# Substitutions in a nanobody against an acyl-CoA thioesterase

The target was an acyl-CoA thioesterase from Actinomycetes.

Target sequence: MKGYEYRHVVGIEDTDLLGNVNYVNYVRWQGRAREMCMRDYAPDVAAGFSDGVRLLTVSCQCEYLRELTLFDEVVVRMGLGELGQTQMVMTFEYWRRLPEGEELVATGEQRVACVRAENGHMVPARIPESMRRLMDAVTAGRR

Starting nanobody, numbered sequentially along the chain: QVQLQESGGGLVQPGGSLRLSCAASGTDVSINPLGWYRQAPGKERELVASISSFGTTSYAESVEGRFTISRDNVKNTLYLQMNSLKPEDTAMYYCRDYRSNSWGQGTQVTVSS

Co-folded model of the target and the binder:
């Protein structure tokens, strides 16, 4: 499978009074896709952070093309946009499932920095090897 | 500016084949999400096939197994290979670049005996 897929059915709590998905939930789904991917492919990542290394979200963004409404089935596809020594960028595509196939409804990006504590300050840290292998695996087929 | 130009439509008998092309400029078909849509007379435009940035394809149930979406990175062109064509496939076919929300002008496909 190319990229990591997170599947979600829009529930009442995702929507406003008019039945449209509140825009912040798209960012919440970025976090879900990321955490599920780490659980599935790098379960030792949390253990690796026991030496004081943490992942911090630096930025996230979404661009919205079409509305989602209650009970829509959404596939969130996460991939790698950039992989540096201490930071990475993840990319997201949000696909609504229809009888006619899947249609793109939004895109997103998220930048994450790896840091650790030194003398009371957070400093850049190298991305753990398990995370680098995970990102390499989920980007196959993008280019 | 994203520009999309469809070609390859025409008149074909039932059971025949056509390959539609969508030549693109201002967008990179190798990494951008793209789709093919069609609109028959008196009907709304409907999704036929799509391809994600990750290369994942999807098809409308009515065309699955008969149509194939693909892209040529060198020519920066999206394709729709249409096999085993039926009269109900008669429509104007459009390509779409999702990221810019751009459409082509369309190419007519007519399937009749």
């Amino acid at each position: 499978m190319k990229g990591y897929e997170y599947r979600h059915v829009v529930g009442i709590e995702d929507t406003d009074l008019l039945g449209n998905v509140n825009y912040v939930n798209y960012v919440r789904w970025q976090g879900r896709a990321r955490e599920m991917c780490m659980r599935d492919y790098a379960p030792d990542v949390a253990a690796g952070f026991s030496d004081g290394v943490r992942l911090l979200t630096v930025s996230c963004q979404c661009e919205y093309l079409r509305e989602l409404t209650l009970f829509d089935e959404v596939v969130v596809r996460m991939g790698l946009g950039e992989l540096g020594q201490t930071q990475m960028v993840m990319t997201f595509e949000y696909w609504r499932r229809l009888p006619e196939g899947e249609e793109l409804v939004a895109t997103g990006e998220q930048r994450v920095a790896c840091v650790r504590a030194e003398n009371g300050h957070m400093v850049p840290a190298r991305i753990p090897e398990s995370m680098r292998r995970l990102m390499d695996a989920v980007t196959a087929g993008r280019r | 500016q994203v520009q999309l130009q469809e070609s390859g439509g025409g008149l074909v008998q039932p059971g025949g084949s056509l390959r539609l092309s969508c030549a693109a400029s201002g967008t990179d078909v190798s990494i951008n999400p793209l789709g093919w849509y069609r609109q028959a007379p008196g009907k709304e435009r409907e999704l036929v096939a799509s391809i994600s940035s990750f290369g994942t394809t999807s098809y409308a149930e009515s065309v699955e197994g008969r149509f194939t979406i693909s892209r040529d990175n060198v020519k920066n062109t999206l394709y729709l290979q249409m096999n085993s064509l039926k009269p109900e496939d008669t429509a104007m076919y459009y390509c779409r670049d999702y990221r810019s929300n751009s459409w082509g002008q369309g190419t007519q496909v007519t399937v009749s005996s």

All structures and binding effects described here were computed by a prediction model, and none was measured in the laboratory.

## 1. Phe54 to Asp and Arg99 to Ser

Swapped into the starting design, Phe54 to Asp and Arg99 to Ser greatly impaired predicted binding. Phe54, in the binder's CDR2 loop, had rested against target Lys2, Arg77, Met78, Gly79 and Glu93, while Arg99 in CDR3 formed a salt bridge with that same glutamate. The variant had no reliable pose. Plausibly, adding a negative charge near target Glu93 while removing a positive one compounded the loss of the ring.

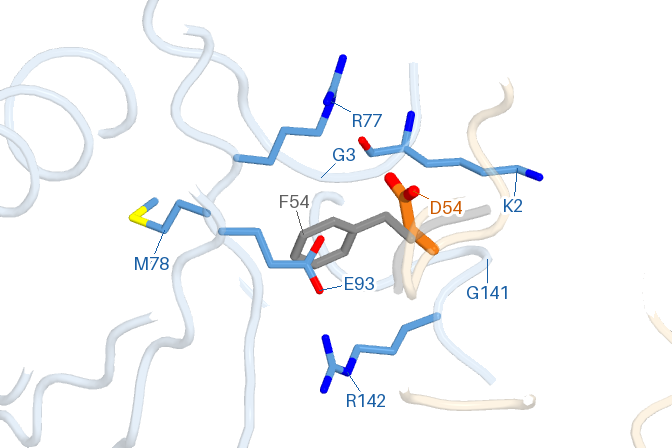
Phe54 to Asp, overlaid on the earlier pose, with the old side chain gray, the new one orange, and target residues including Lys2, Arg77 and Glu93 blue. These views use one predicted model apiece and draw its polar contacts as dashes; the text counts only contacts that most of the models share.

## 2. Ile51 to Ser and Ser58 to Asn

My read on Ile51 to Ser with Ser58 to Asn, both in CDR2, was a large loss in predicted affinity. Ile51 had only grazed target Trp95, whereas Ser58 hydrogen-bonded to the backbone of target Glu102. No convincing complex emerged. The longer asparagine may have misplaced that bond, or losing isoleucine may have loosened the nanobody's own packing.

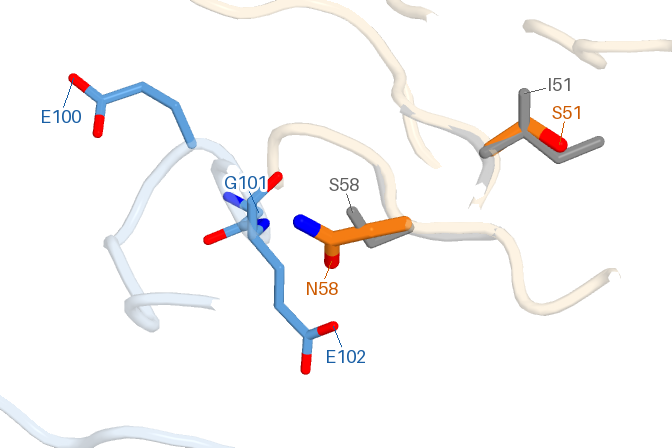
Ser58 to Asn and Ile51 to Ser, overlaid on the earlier pose beside target Glu100, Gly101 and Glu102.

## 3. Asp28 to Tyr and Ile31 to Val

Relative to the running best, still the starting design, Asp28 to Tyr and Ile31 to Val sharply weakened the modelled association. Of these CDR1 residues, Asp28 had made no consistent contact and Ile31 only brushed target Arg142. Such sparse contacts did not explain why the variant lacked a dependable pose.

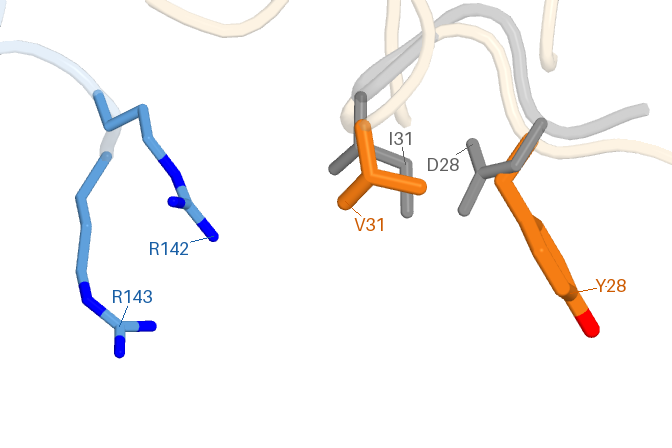
Ile31 to Val and Asp28 to Tyr, with target Arg142 and Arg143.

## 4. Phe54 to Trp

Introduced alone, Phe54 to Trp severely impaired predicted binding. The binder could no longer be placed with confidence, although position 54 remained aromatic. The site around target Arg77, Met78 and Gly79 therefore seemed sensitive to shape, accepting a single ring more readily than the wider indole.

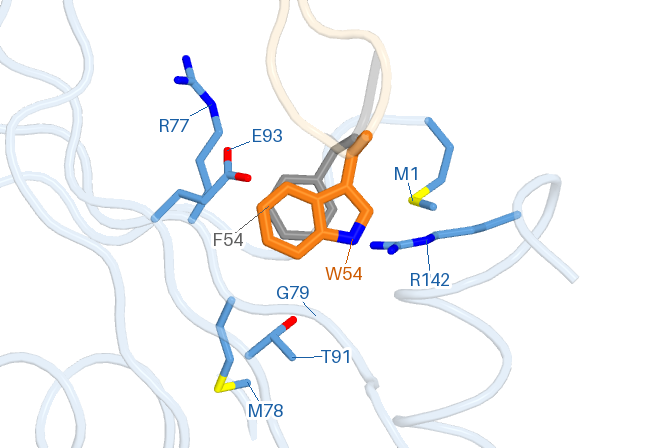
Phe54 to Trp, with target residues including Arg77, Met78, Gly79 and Glu93.

## 5. Pro33 to Thr and Phe54 to Asn

Pro33 to Thr with Phe54 to Asn read as a large loss in computed affinity. Pro33 in CDR1 had lain against target Trp95 and Leu104, so both substitutions put polar groups where nonpolar rings had made contact. Poorer packing was a likely reason for the uncertain pose, though neither substitution could be singled out.

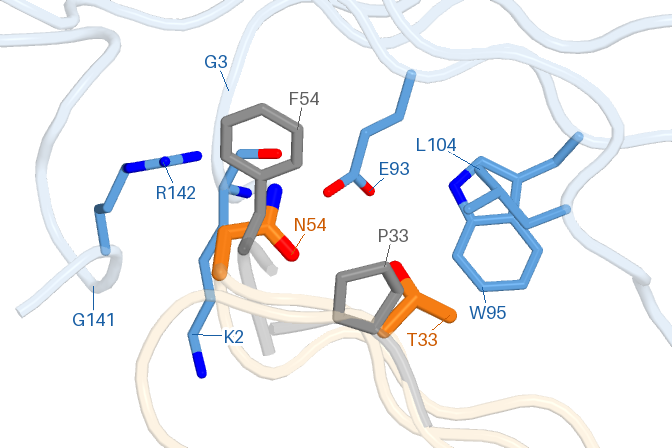
Phe54 to Asn and Pro33 to Thr, overlaid on the earlier pose with target residues including Lys2, Glu93, Trp95 and Leu104.

## 6. Pro33 to Ile and Tyr98 to Leu

Compared with the running best, Pro33 to Ile and Tyr98 to Leu greatly weakened the predicted association. Tyr98 in CDR3 had joined Pro33 in covering target Trp95 and Leu104, and also reached target Glu103. Both replacements were hydrophobic, yet no trustworthy pose resulted, suggesting that this patch needed particular shapes as well as nonpolar surface.

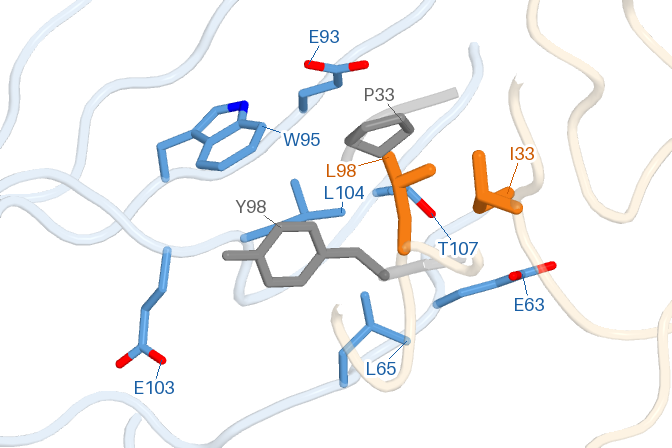
Tyr98 to Leu and Pro33 to Ile, with target residues including Trp95, Glu103 and Leu104.

## 7. Thr56 to Asn

Swapped into the running best, Thr56 to Asn in CDR2 boosted predicted binding. Threonine had simply leaned on target Arg77. Asparagine kept that contact and added hydrogen bonds to target Arg77 and Glu5. Its amide reaches farther and can both accept and donate hydrogen bonds, which probably suited these oppositely charged neighbours. This variant became the running best.

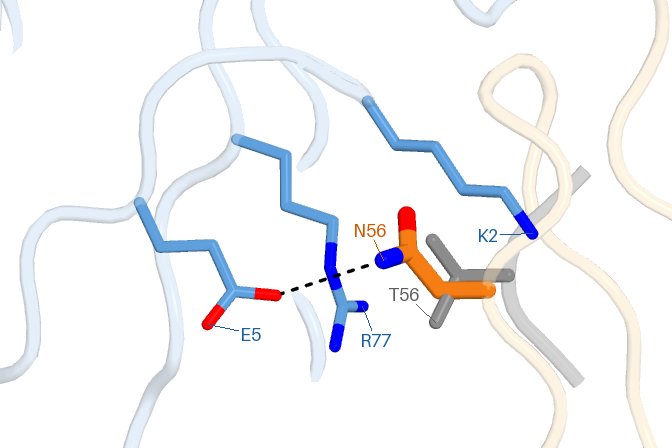
Thr56 to Asn, with target Lys2, Glu5 and Arg77.

## 8. Ser50 to Asp

My read on Ser50 to Asp in CDR2 was a steep drop in expected affinity. Serine had sat against target Trp95 and hydrogen-bonded to the backbone of target Glu102. Aspartate lacks a hydroxyl donor and would bring negative charge toward target Glu102 and Glu103. Either feature could explain why no credible pose was found.

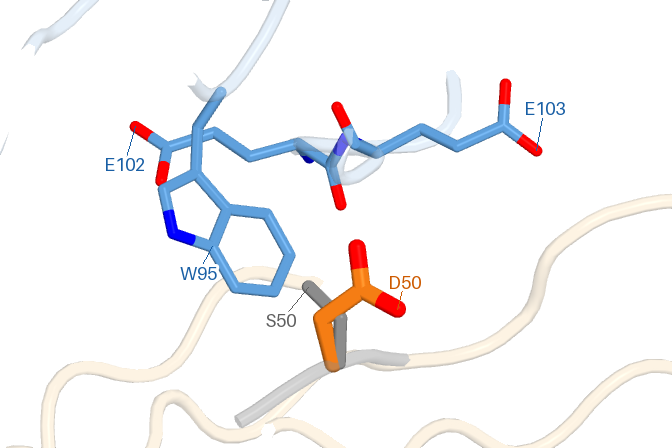
Ser50 to Asp, overlaid on the earlier pose beside target Trp95, Glu102 and Glu103.

## 9. Ile31 to Leu and Asn56 to Ser

Relative to the running best, Ile31 to Leu and Asn56 to Ser weakened the modelled association by a wide margin. The pose became unreliable. Serine may have been too short to reproduce the bonds from Asn56 to target Glu5 and Arg77. Ile31 had only light contact with target Arg142, but its replacement could also have contributed.

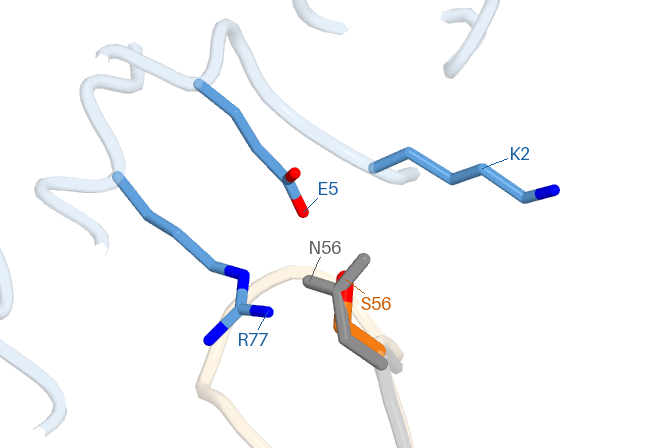
Asn56 to Ser, with target Lys2, Glu5 and Arg77.

## 10. Phe54 to Tyr and Tyr59 to Lys

Placed in the running best, Phe54 to Tyr and Tyr59 to Lys improved predicted binding. Tyr54 retained most of the ring's packing and gained hydrogen bonds to the backbone and side chain of target Thr91. Position 59, also in CDR2, skimmed target Pro99, Glu100 and Gly101 with either residue.

The new hydroxyl was thus the likelier cause, although it was not tested alone. The gain came despite binder Glu46 now lying near the similarly charged target Glu100. Both substitutions were carried forward.

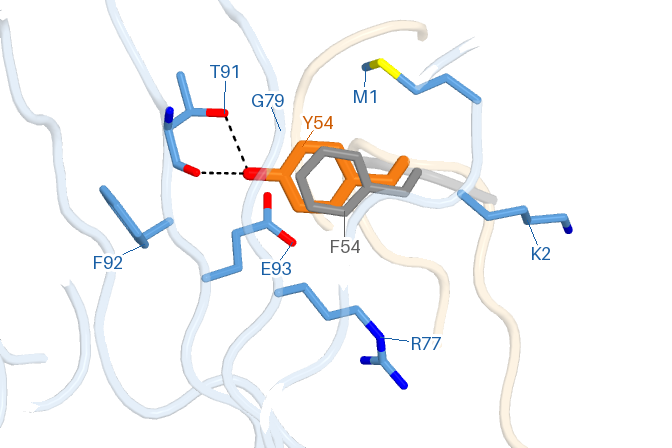
Phe54 to Tyr, with target residues including Arg77, Gly79, Thr91 and Glu93.

## 11. Ser53 to Gly and Thr57 to Ala

I read Ser53 to Gly with Thr57 to Ala, both in CDR2, as a gain in predicted affinity. Position 53 gave up its side-chain hydrogen bond to target Glu93, but its backbone kept a bond to that residue and gained one to target Arg142. Position 57 had no lasting contact before or after.

Elsewhere, binder Arg99 traded its salt bridge with target Glu93 for packing and hydrogen bonding with target Thr107. Binder Asn56 lost its bond to target Glu5, and binder Glu46 no longer lay close to target Glu100. Glycine may have let the loop settle more favorably, though the alanine's share was unknown. Both joined the running best.

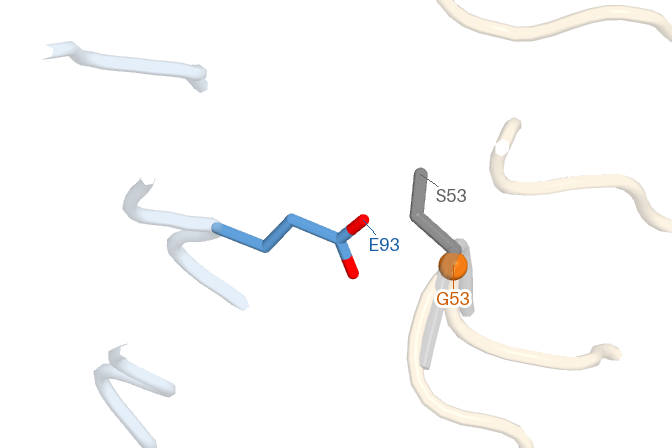
Ser53 to Gly, with target Glu93.

## 12. Tyr54 to Phe and Tyr98 to Phe

Against the running best, Tyr54 to Phe and Tyr98 to Phe greatly weakened the computed association. Both rings kept their packing partners, but position 54 lost its hydrogen bonds to target Thr91 and to the Gly79 backbone, which it had also reached by then. Binder Glu61 no longer rested on target Pro99. The missing bonds offered one explanation, while any cost at position 98 was not evident from its contacts.

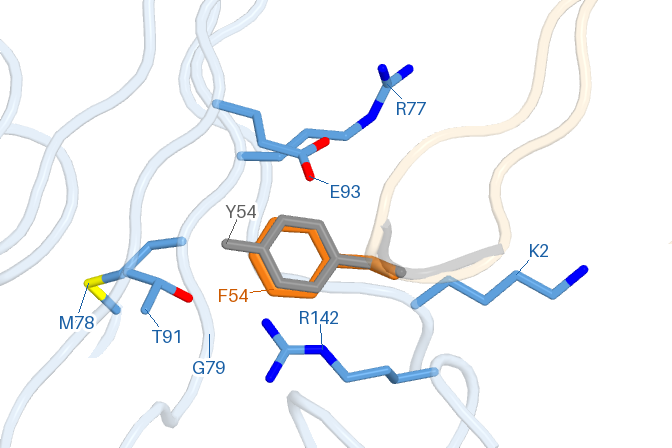
Tyr54 to Phe, with target residues including Gly79, Thr91 and Arg142.

## 13. Ser50 to Ala and Tyr54 to Trp

Swapped into the running best, Ser50 to Ala and Tyr54 to Trp severely impaired predicted binding. No well-defined complex remained. Each substitution removed a hydroxyl, one bonded to the backbone of target Glu102 and the other to target Gly79 and Thr91. Tryptophan's bulk probably mattered too, given its result alone in variant 4.

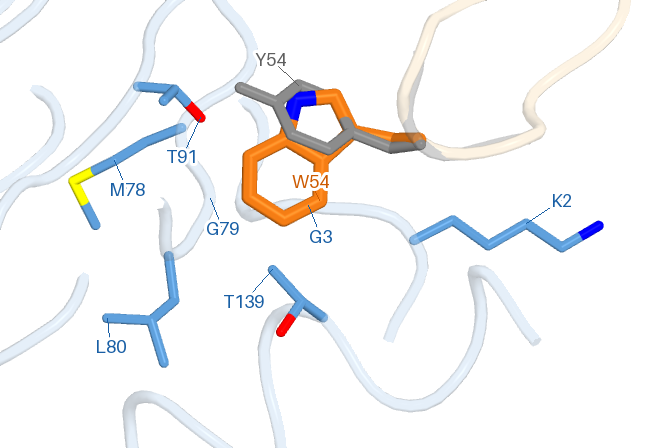
Tyr54 to Trp, overlaid on the earlier pose with target residues including Met78, Gly79 and Thr91.

## 14. Ser30 to Gln and Tyr54 to Arg

My read on Ser30 to Gln with Tyr54 to Arg was a large loss in modelled affinity. Ser30 in CDR1 had scarcely met target Arg142, making position 54 the stronger suspect. A flexible, positive side chain there might have packed poorly and been repelled by target Lys2, Arg77 and Arg142, but the pose was too uncertain to confirm this.

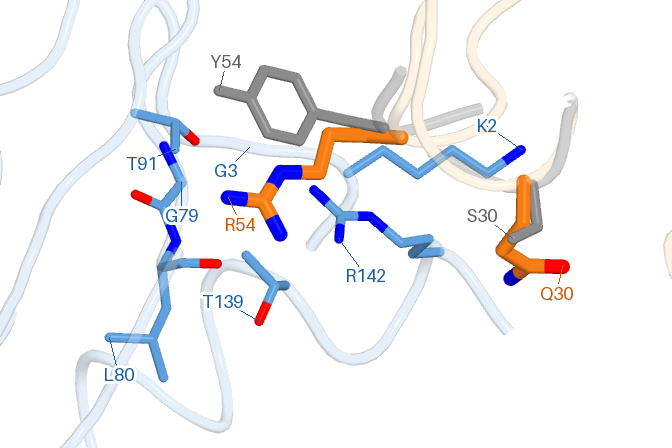
Tyr54 to Arg and Ser30 to Gln, overlaid on the earlier pose with target residues including Lys2, Thr91 and Arg142.

## 15. Gly55 to Tyr and Tyr98 to Val

Relative to the running best, Gly55 to Tyr and Tyr98 to Val sharply weakened the predicted association. The backbone of Gly55 in CDR2 had hydrogen-bonded to target Lys2, and a bulky residue may have distorted that turn. Valine would also cover less of target Trp95 and Leu104 than tyrosine did. Without a dependable pose, both explanations remained open.

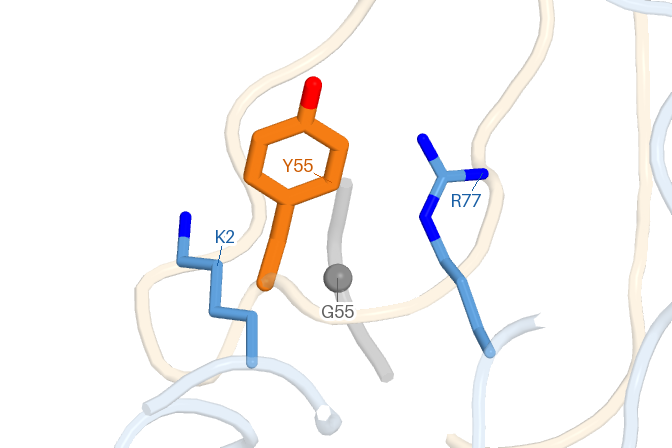
Gly55 to Tyr, overlaid on the earlier pose beside target Lys2 and Arg77.

## 16. Ser52 to Trp and Tyr54 to His

Introduced together, Ser52 to Trp and Tyr54 to His greatly impaired computed binding. The small Ser52 in CDR2 had fitted against target Trp95, where an indole probably lacked room. Histidine, being shorter than tyrosine, was unlikely to reproduce its bonds to target Gly79 and Thr91. The binder's placement was unresolved.

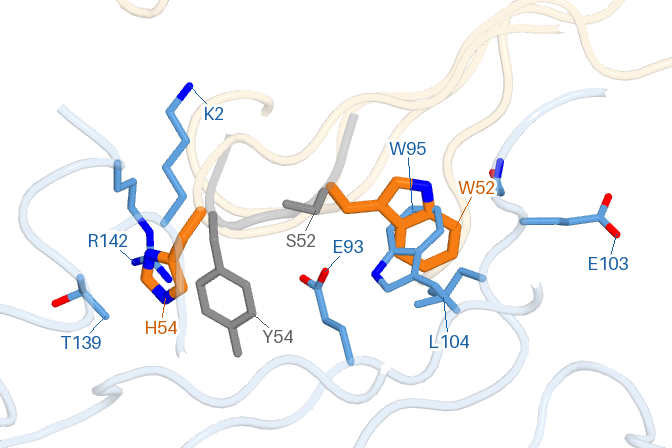
Tyr54 to His and Ser52 to Trp, overlaid on the earlier pose with target residues including Lys2, Glu93 and Trp95.

## 17. Ser52 to Pro and Lys59 to Gly

Ser52 to Pro with Lys59 to Gly read as a steep fall in predicted affinity. Ser52 had contacted target Trp95, while Lys59 only brushed target Glu100 and Gly101. Proline restricts the backbone and glycine loosens it, so a change in the shape of CDR2 may have been why no reliable pose appeared.

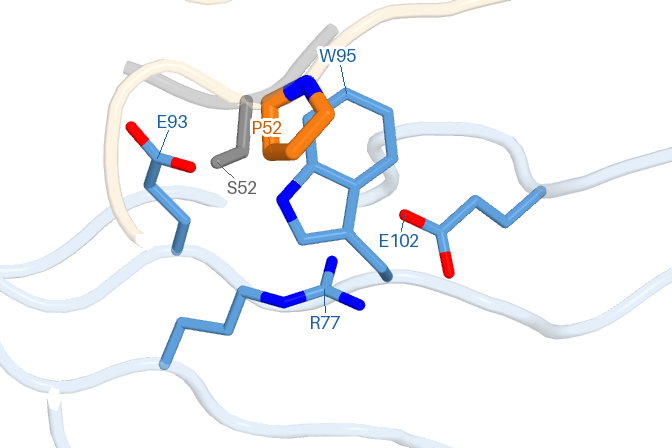
Ser52 to Pro, with target Arg77, Glu93, Trp95 and Glu102.

## 18. Tyr54 to Phe and Lys59 to Tyr

Compared with the running best, Tyr54 to Phe and Lys59 to Tyr weakened the predicted association. This reversal of variant 10 preserved most of the ring's packing but removed its hydrogen bonds to target Gly79 and Thr91. Position 59 stayed peripheral, and binder Glu61 lost its packing and backbone bond with target Pro99.

The result again pointed to the Tyr54 hydroxyl. The loss was smaller than in variant 12, hinting that the Tyr98 hydroxyl also mattered.

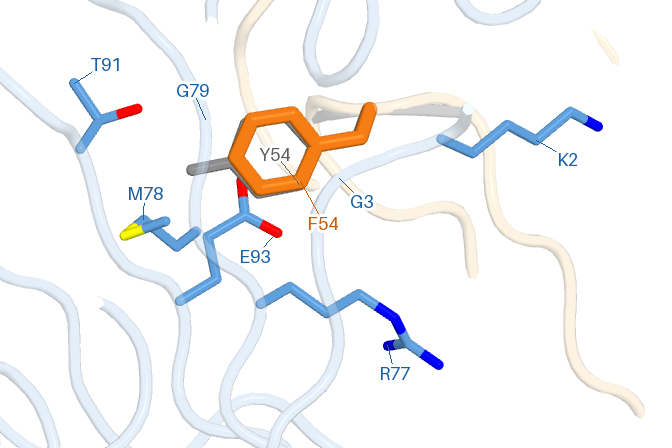
Tyr54 to Phe, with target residues including Arg77, Gly79 and Thr91.

## The overall best design

Variant 11 was the best, with predicted binding far better than at the start. It carried Ser53 to Gly, Phe54 to Tyr, Thr56 to Asn, Thr57 to Ala and Tyr59 to Lys, all in CDR2.

Final sequence: QVQLQESGGGLVQPGGSLRLSCAASGTDVSINPLGWYRQAPGKERELVASISGYGNASKAESVEGRFTISRDNVKNTLYLQMNSLKPEDTAMYYCRDYRSNSWGQGTQVTVSS

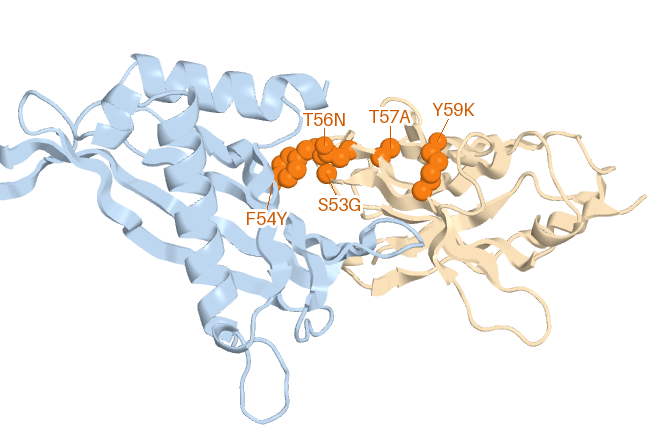
The whole final complex, with the target pale blue, the binder pale orange, and side chains that differ from the start as orange spheres.

## What this target wants from a binder

The predictions favored a closely fitted CDR2. Its centre was tyrosine at 54, with a ring to lie among target Lys2, Arg77 and Glu93 and a hydroxyl to reach target Gly79 and Thr91. Glycines at 53 and 55 bonded through their backbones, and asparagine at 56 engaged target Lys2 and Arg77. Ala57 and Lys59 were carried along without separate evidence of benefit.

The favored designs also kept small serines at 50 and 52 against target Trp95, with Ser50 and Ser58 bonding to the backbone of target Glu102. The rings of binder Pro33 and Tyr98 covered target Trp95 and Leu104. Binder Tyr37 and Arg96 met target Glu103 with a hydrogen bond and a salt bridge, respectively, though neither was varied.

The predictions most clearly disfavored tryptophan at 54 and negative charge at 50, each tested alone. Paired substitutions suggested also avoiding charged or shorter residues at 54, bulk at 52 or 55, proline at 52, and replacement of Pro33 or Tyr98.